# Substitutions in a nanobody designed against a Burkholderiales ASCH domain-containing protein

The target is an ASCH domain-containing protein from Burkholderiales.

Target sequence: MHVQVIGFIPPHVGLEGEFNTVRLGGKMAKVLTPGQEVFLMDEKEKAVFGRAAVISVEMGKLEELCEVHAHKNHTELANDPAGAPQRLMTFIQKIFGPHIAPPHKRTCVVYLRRIE

Starting nanobody, numbered sequentially rather than by an antibody scheme: DVQLVESGGGLVQAGGSLRLSCAASGFTISDYDMYWGRQAPGKGREWVSGIQKGTDSTAYASSVKGRFTISRDNAKNTLYLQMNNLKPEDTALYYCARLVDDGFTKTLYWGQGTQVTVSS

Modelled complex:
């Protein structure tokens, strides 16, 4: 018996309602199924702060997924949708660097609905 | 074989105390973040408390903070949950869990649980 846990670095922005998170690599698509419930965990405190249901998981290239999905990313929900792809790509590349997060990086977008 | 076996549950009056144990085998408990969770009848599984590997830093759900204490004894490879000032809403099947984090995904693996019933 097991449950999947999705971690978020504080501050916890836009993690209410429906939102997506971008995860490098393809592993999330292998372990998550639509309708599945997951725990949301603070990466710094290692404490669960909520639960969510998986709406969907989509795989693709980082750049292409940002073009389609960035305006629904939790970090962009309060922002003007125009420019969201470039802001999100820049943010991810600042975190990981261009060697780990090149535009063609295989990536998952996970859509979640907050339950608690 | 990786195994988590909870014990120490039972029936207790409101205001009372219980200490739950989780005996771990097949892995070294100090190498993992460890957690307690619970599931009340008709509800989803709720995270209760956690203790981090390395630092032994602890965290608690707001509903139990100040009343419950997580700890572990690495020599006995055992996780504990001291529960004080118990309330009827604490009634649940309590599970311990091991967090496996491979850098890409995180998975909590649960034991079989021990029943705690708090009567008014």
């Amino acid at each position: 018996m097991h449950v999947q846990v999705i971690g978020f670095i504080p501050p916890h922005v836009g993690l209410e309602g429906e939102f997506n998170t971008v995860r490098l690599g393809g592993k999330m698509a292998k372990v998550l199924t639509p309708g599945q419930e997951v725990f949301l965990m603070d990466e710094k405190e290692k404490a669960v702060f909520g639960r969510a249901a998986v709406i969907s998981v989509e795989m693709g290239k980082l750049e292409e997924l940002c073009e389609v999905h960035a305006h629904k990313n939790h970090t962009e929900l309060a922002n003007d949708p125009a420019g969201a792809p470039q802001r999100l790509m820049t943010f991810i590349q600042k975190i990981f660097g261009p060697h780990i997060a090149p535009p063609h990086k295989r990536t998952c977008v996970v859509y979640l609905r907050r339950i608690e | 074989d990786v195994q988590l076996v909870e014990s120490g549950g039972g029936l207790v009056q409101a205001g009372g105390s219980l200490r739950l144990s989780c005996a771990a085998s097949g892995f070294t408990i100090s190498d993992y973040d460890m957690y307690w969770g619970r599931q009340a009848p008709g509800k989803g599984r709720e995270w209760v408390s956690g203790i981090q590997k390395g630092t032994d830093s602890t965290a608690y759900a707001s509903s139990v903070k100040g009343r419950f204490t997580i700890s572990r004894d690495n020599a006995k490879n055992t996780l504990y949950l001291q529960m004080n000032n118990l309330k009827p809403e604490d009634t649940a099947l309590y599970y311990c869990a091991r967090l496996v984090d491979d850098g890409f995904t995180k998975t909590l693996y649960w034991g079989q649980g021990t029943q705690v019933t708090v009567s008014s």

Every structure, gain, loss and unchanged result described here is computed rather than measured.

## CDR1, CDR2 and the CDR3 strand

Round 1 makes Y35→A and D101→N in the starting nanobody, and predicted affinity falls steeply. In the start, CDR1 residue Y35 lies against target M41 and hydrogen-bonds to the backbone of target K46, which CDR3 residue D101 only grazes. The variant cannot be placed reliably on the target. Loss of the tyrosine is the likelier cause, although the substitutions are not tested separately.

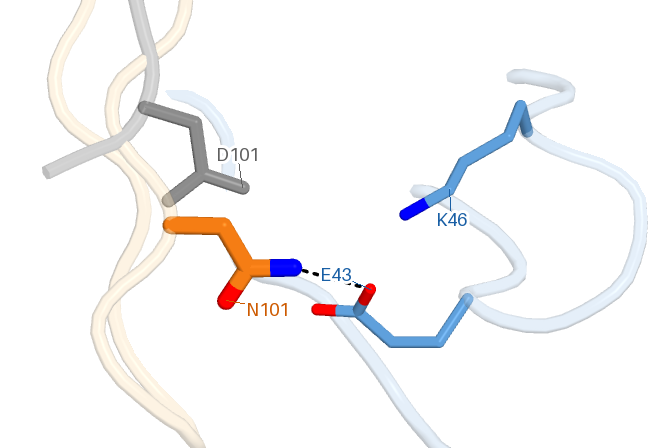
D101→N beside target E43 and K46, with the old side chain in gray, the new one in orange and target residues in blue. Dashes in these pictures mark polar contacts in a single prediction; the description keeps to bonds found in a majority of the models.

In round 2, T107→N, L108→V and Y109→A together have a large negative predicted effect. This stretch of CDR3 runs along the target's first strand. Binder T107 hydrogen-bonds to target Q4, T107 and Y109 both touch target H2, and L108 pairs with the backbone of target V3 while contacting V3, V5 and F39. No dependable binding mode remains, perhaps because the strand pairing needs support from these side chains.

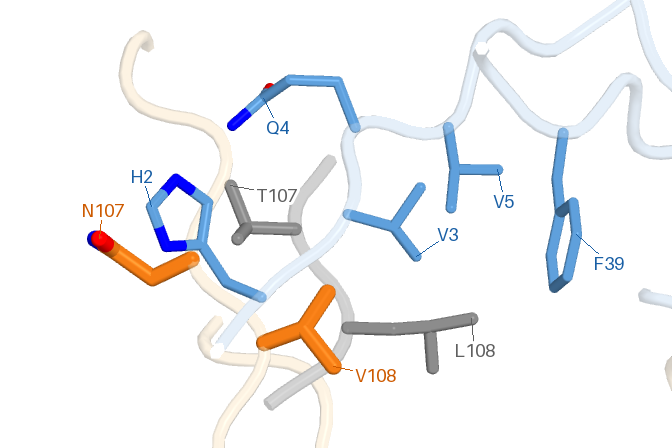
L108→V and T107→N, overlaid on the earlier design's pose, with target H2, V3, Q4, V5 and F39.

Round 3 pairs Q52→K with D102→G, and computed binding goes down sharply. Q52, in CDR2, normally hydrogen-bonds to the backbone of target E45 and rests on K46, while binder D102 forms a salt bridge with target K27. Glycine cannot make that bridge, and the new lysine may repel target K46, but the modelled complex is too uncertain to tell which matters.

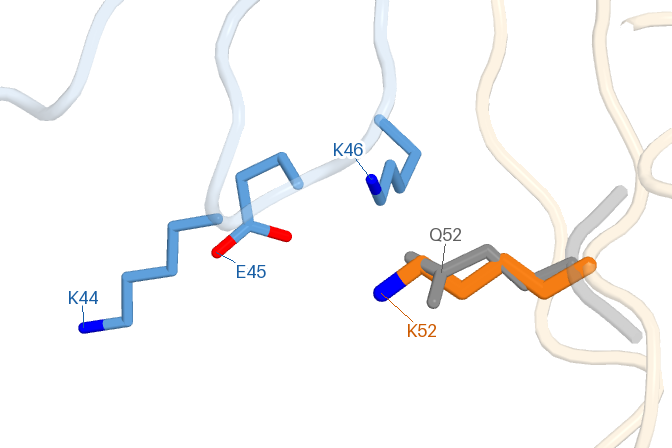
Q52→K beside target K44, E45 and K46.

Round 4 introduces S57→K, which outperforms the start in silico. The CDR2 serine has no persistent contact, whereas the longer, positively charged lysine forms a salt bridge with target E45. This plausibly explains the gain, which comes even though framework Y95 loses contact with target M1. The variant becomes the incumbent, the best design so far and the basis for further substitutions.

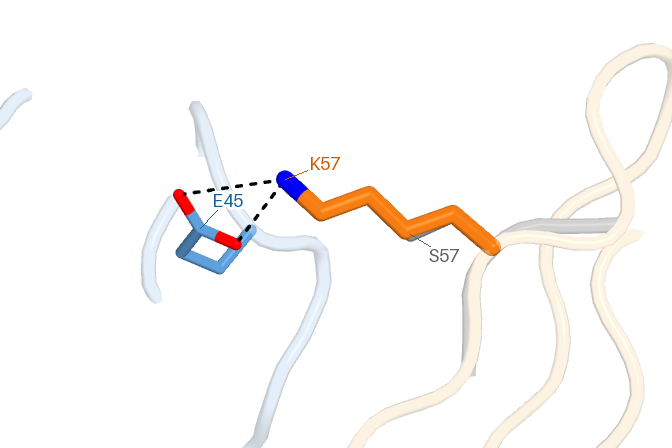
S57→K with target E45.

With D33→Y and Q52→W in round 5, predicted affinity is essentially unchanged, and the incumbent stays. Y33 leans on target K46, which the aspartate hardly reaches. W52 keeps the hydrogen bond to the backbone of target E45 and spreads over K44, E45 and K46. Binder L108 meanwhile loses its packing against target V3, which may offset the added contact.

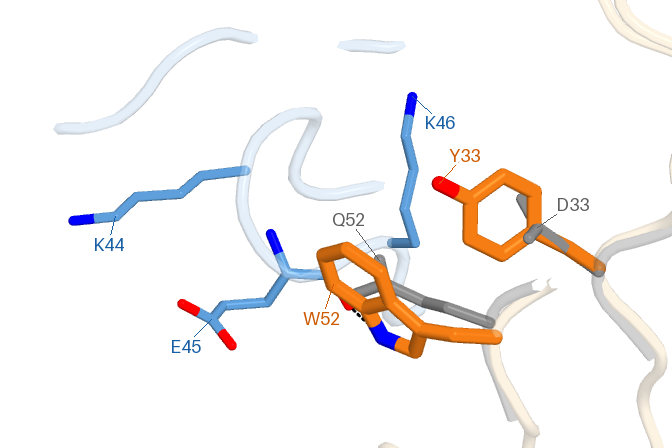
Q52→W and D33→Y near target K44, E45 and K46.

Round 6 tests Q52→Y alone, and the predicted effect is strongly negative. Tyrosine hydrogen-bonds to the backbone of target K46 as well as E45. However, binder Y35 loses its own bond to that K46 backbone, K57 loses its salt bridge, and framework R45 leaves target M1. Since tryptophan is tolerated alongside Y33, size alone is an unlikely explanation. The tyrosine may instead compete with its neighbours for the same stretch of target.

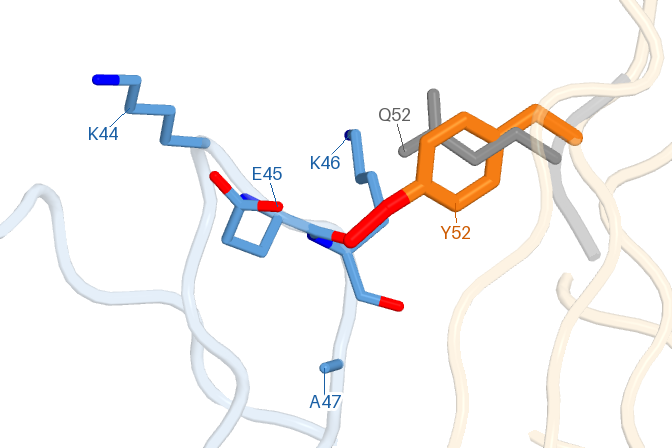
Q52→Y among target K44, E45, K46 and A47.

## The target's first strand and the helix around K27

Round 7 combines A59→W and T107→S, and the variant underperforms the incumbent by a wide margin in silico. A59, in CDR2, only brushes target E45 and A47, while T107 contacts target H2 and hydrogen-bonds to Q4. Tryptophan may be too bulky for its site, and serine keeps threonine's hydroxyl but lacks its methyl group. With no reliable structure, neither explanation can be singled out.

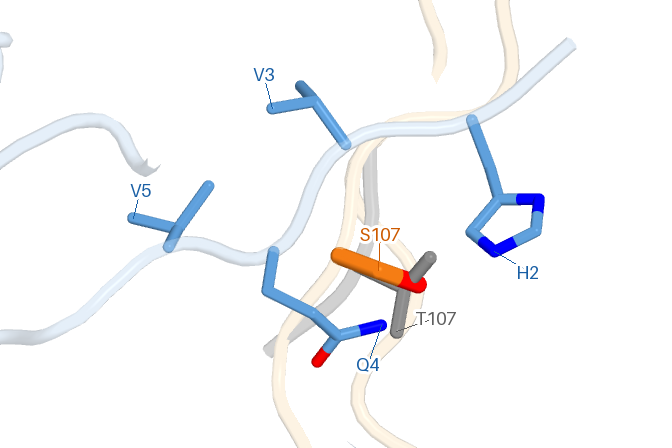
T107→S, superimposed on the earlier design's pose, with target H2, V3, Q4 and V5.

In round 8, T107→Y by itself sends computed binding far down. Where threonine fits against target H2 and Q4, tyrosine leaves the nanobody without a well-defined placement. A compact, β-branched residue favours strand geometry and probably suits this position better than a large ring.

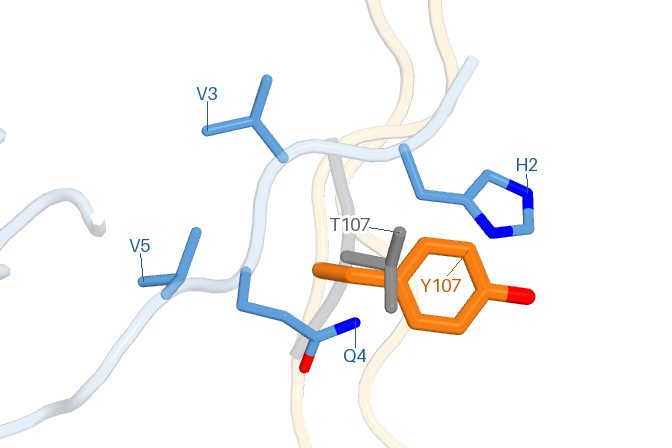
T107→Y alongside target H2, V3, Q4 and V5.

Round 9 makes K57→R and T105→I, and predicted affinity rises. T105, in CDR3, touches K27 and V31 of the target helix. Isoleucine keeps these contacts and also reaches target M28 and Q4, whereas R57 gives up the salt bridge to target E45. Better nonpolar packing at 105 is therefore the more plausible source of the gain, though it is not isolated. Both substitutions enter the incumbent.

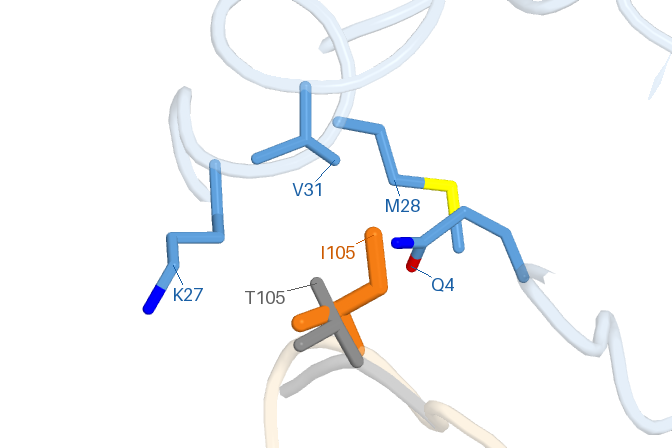
T105→I with target Q4, K27, M28 and V31.

For Q52→K with K106→D, in round 10, the predicted effect is large and negative. Binder K106 pairs with the backbone of target V5, lies against that residue and forms a salt bridge with target E43, despite the like charge of target K46 nearby. Aspartate would face E43 with another negative charge. No credible complex emerges, however, and disturbing the contacts of Q52 with target E45 and K46 may also contribute.

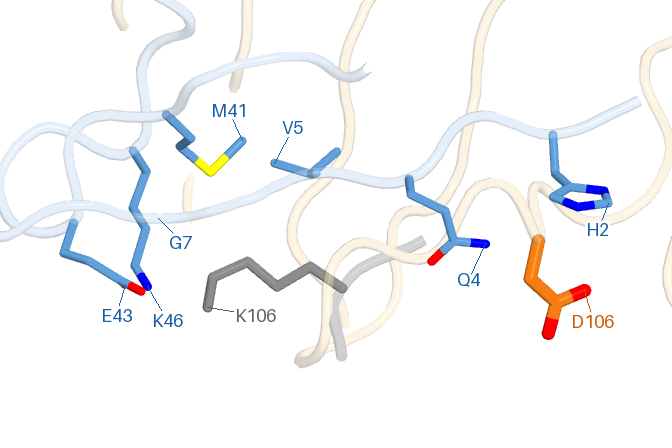
K106→D, laid onto the earlier design's pose, with target residues including V5, M41, E43 and K46.

Round 11 brings Q52→R and I105→V, and computed binding stays about level, so neither is kept. Arginine still rests on target K46, while its hydrogen bond moves from the backbone of E45 to that of K44. A positive charge at 52 can thus be accommodated. Valine loses target Q4 but retains K27, M28 and V31, suggesting that the helix contacts matter most at 105.

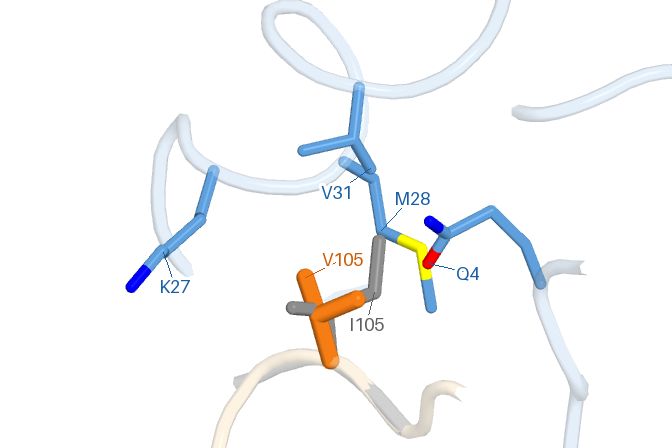
I105→V near target Q4, K27, M28 and V31.

Round 12 applies Y35→V and L108→T, and predicted affinity falls far below the incumbent's. Valine has no hydroxyl to reach the backbone of target K46 and offers M41 less surface. Threonine puts a shorter, polar group where leucine meets the hydrophobic target residues V3, V5 and F39. Either change could be responsible, and the variant's position on the target is unresolved.

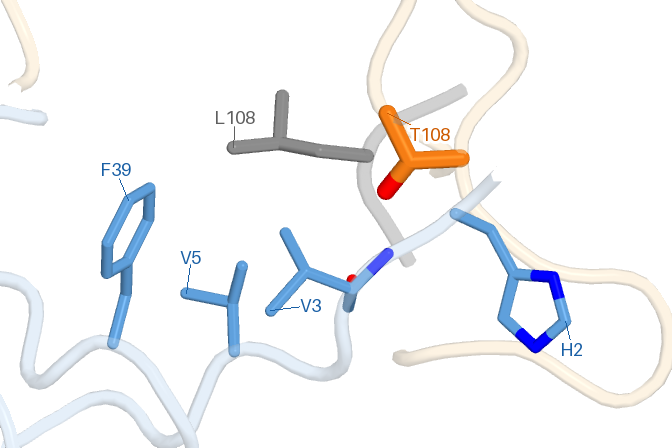
L108→T, overlaid on the earlier design's pose, with target H2, V3, V5 and F39.

In round 13, the variant carrying T107→H and Y109→K greatly underperforms in silico. Histidine touches target H2 and Q4 but hydrogen-bonds to H2 instead of Q4, and lysine replaces the aromatic ring against H2. Nearby, binder I105 loses target Q4, and L108 loses its packing against target V3. The strands may fit less closely even though both new side chains make contact.

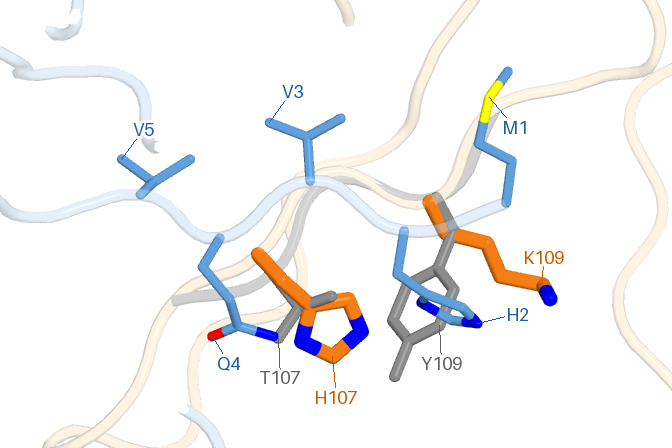
T107→H and Y109→K along target M1 to V5.

Round 14 joins Y35→E, K106→I and Y109→D, and computed binding goes down heavily. The substitutions remove the rings that meet target M41 and H2, along with the charge that pairs with target E43. A carboxylate beside nonpolar M41 is probably unfavourable too, but no trustworthy structure is available to separate these effects.

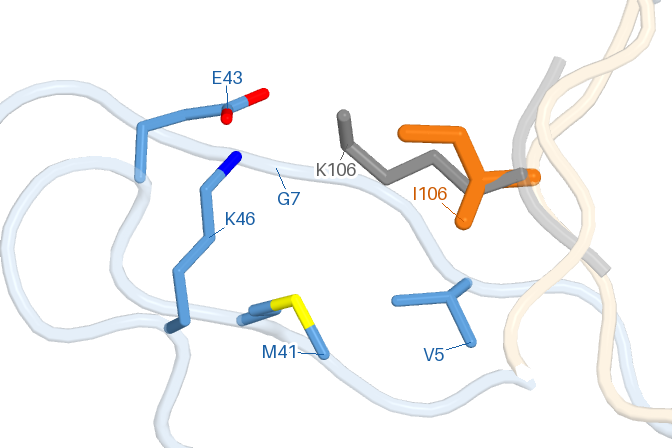
K106→I, superimposed on the earlier design's pose, with target V5, G7, M41, E43 and K46.

## The CDR3 tip and the CDR1 edge

Round 15 makes G103→D and F104→Y, with a strongly negative predicted effect. F104 lies against target K27, whereas tyrosine loses that contact and only skims target L24 and M28. Position 103 has no lasting contact in either design. Glycine may permit a turn that aspartate disfavours, but the contacts alone do not explain so large a drop.

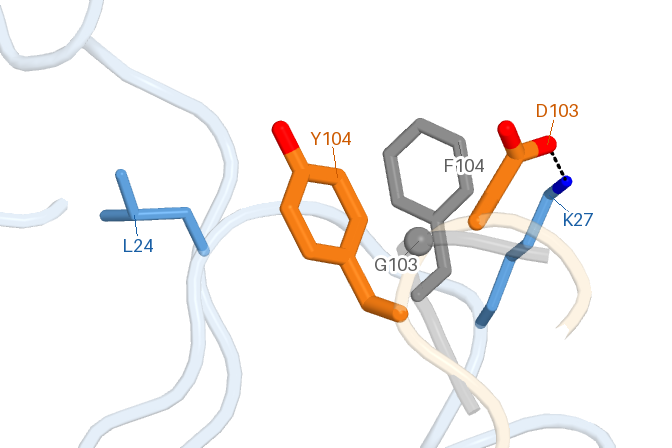
F104→Y and G103→D near target L24 and K27.

Round 16 combines R57→K, F104→E and I105→L, and computed binding goes up. K57 restores the salt bridge with target E45. E104 contacts target G25 and K27 and hydrogen-bonds to the backbone of G26 and K27. These residues begin a helix, where exposed amide groups typically welcome a carboxylate. L105 retains target K27, M28 and V31 but loses Q4. All three substitutions enter the incumbent, with their individual shares unknown.

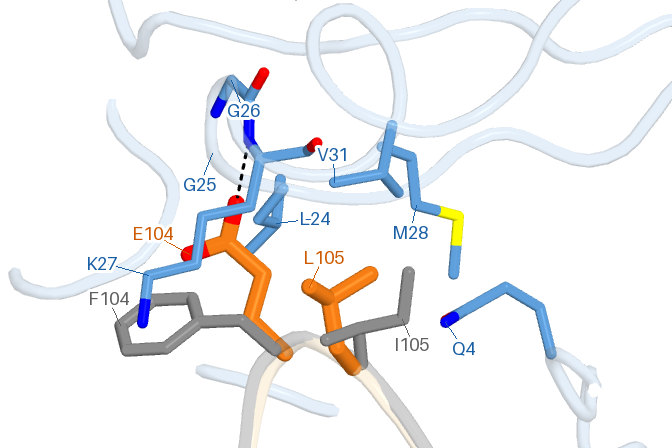
I105→L and F104→E with target residues including G25, G26, K27, M28 and V31.

With S30→N and D33→Y in round 17, predicted affinity falls. Position 30 makes no stable contact before or after. Y33 again settles against target K46, but binder Q52 loses its packing there. Tyrosine may displace the glutamine, whereas in round 5 it shares K46 with tryptophan. An indirect effect of N30 cannot be excluded.

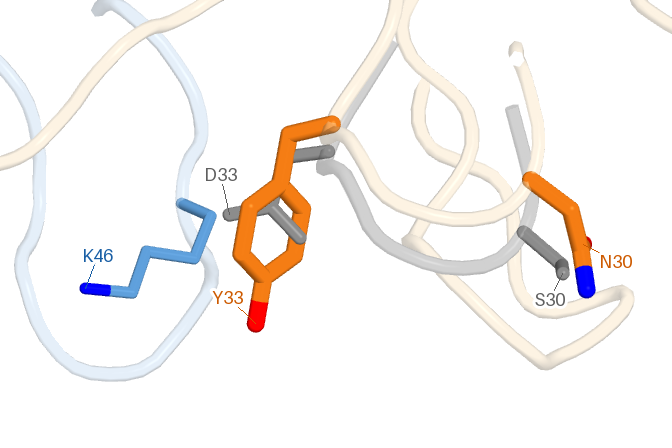
D33→Y and S30→N with target K46.

Round 18 tests L105→S, which underperforms the incumbent severely in silico. Leucine covers target K27, M28 and V31, while serine scarcely reaches Q4 and K27. Binder E104 also loses its contact with target G25 and its hydrogen bonds to the helix backbone. A hydrophobic residue at 105 thus appears both to cover the helix and to hold its neighbour in place.

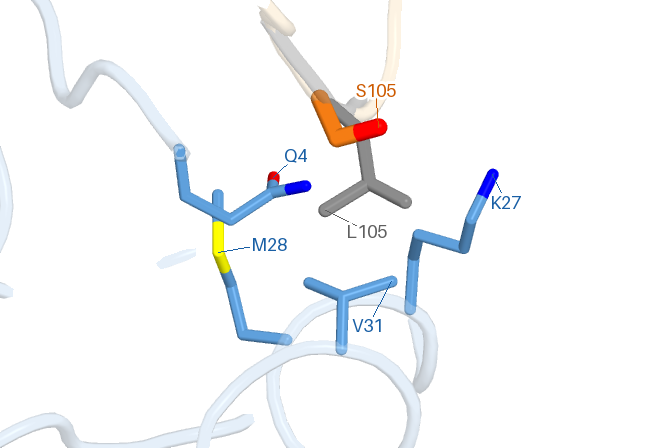
L105→S beside target Q4, K27, M28 and V31.

## The interface as a whole

The best design overall is the incumbent from round 16. It differs from the start by S57→K, F104→E and T105→L, far outperforms it in silico, and has a confidently modelled interface.

Its sequence: DVQLVESGGGLVQAGGSLRLSCAASGFTISDYDMYWGRQAPGKGREWVSGIQKGTDKTAYASSVKGRFTISRDNAKNTLYLQMNNLKPEDTALYYCARLVDDGELKTLYWGQGTQVTVSS

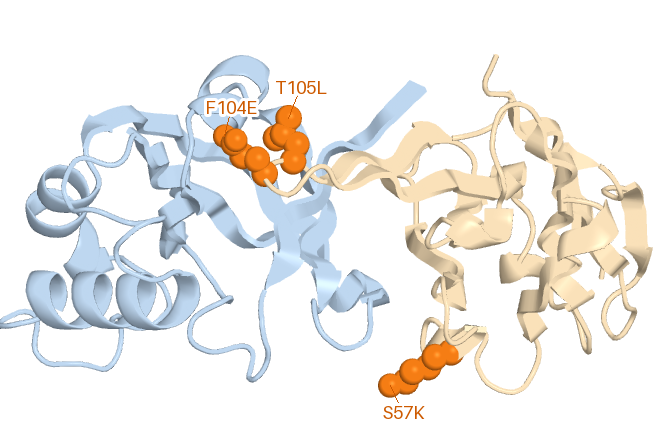
The final complex, with the target in pale blue, the binder in pale orange and side chains that differ from the start as orange spheres.

The predictions favour a binder that pairs with the target's first strand, through backbone hydrogen bonds from K106, L108 and framework W110 to target V5, V3 and M1. Along this strand they favour a positive charge at 106 for target E43, threonine at 107 for target Q4, and substantial hydrophobic side chains at 108 and 110 for target F39. The best design also keeps Y109 on target H2, Y35 and L99 on target M41, and W47 on target A47 and V48. Of these binder positions, only 107 is varied alone.

At the target helix, the preferred combination is an aliphatic residue at 105, glutamate at 104 for the exposed backbone, and D102 opposite target K27. In CDR2, it is lysine at 57 for target E45, with a residue at 52 that hydrogen-bonds to the target loop without disturbing Y35 or K57.

The predictions argue most directly against tyrosine at 52 or 107 and serine at 105. Combined substitutions also caution against shrinking Y35 or L108, removing the positive charge at 106, or replacing G103 and F104 with aspartate and tyrosine. Extra contact around target K46 brings no predicted benefit in the variants where existing contacts give way.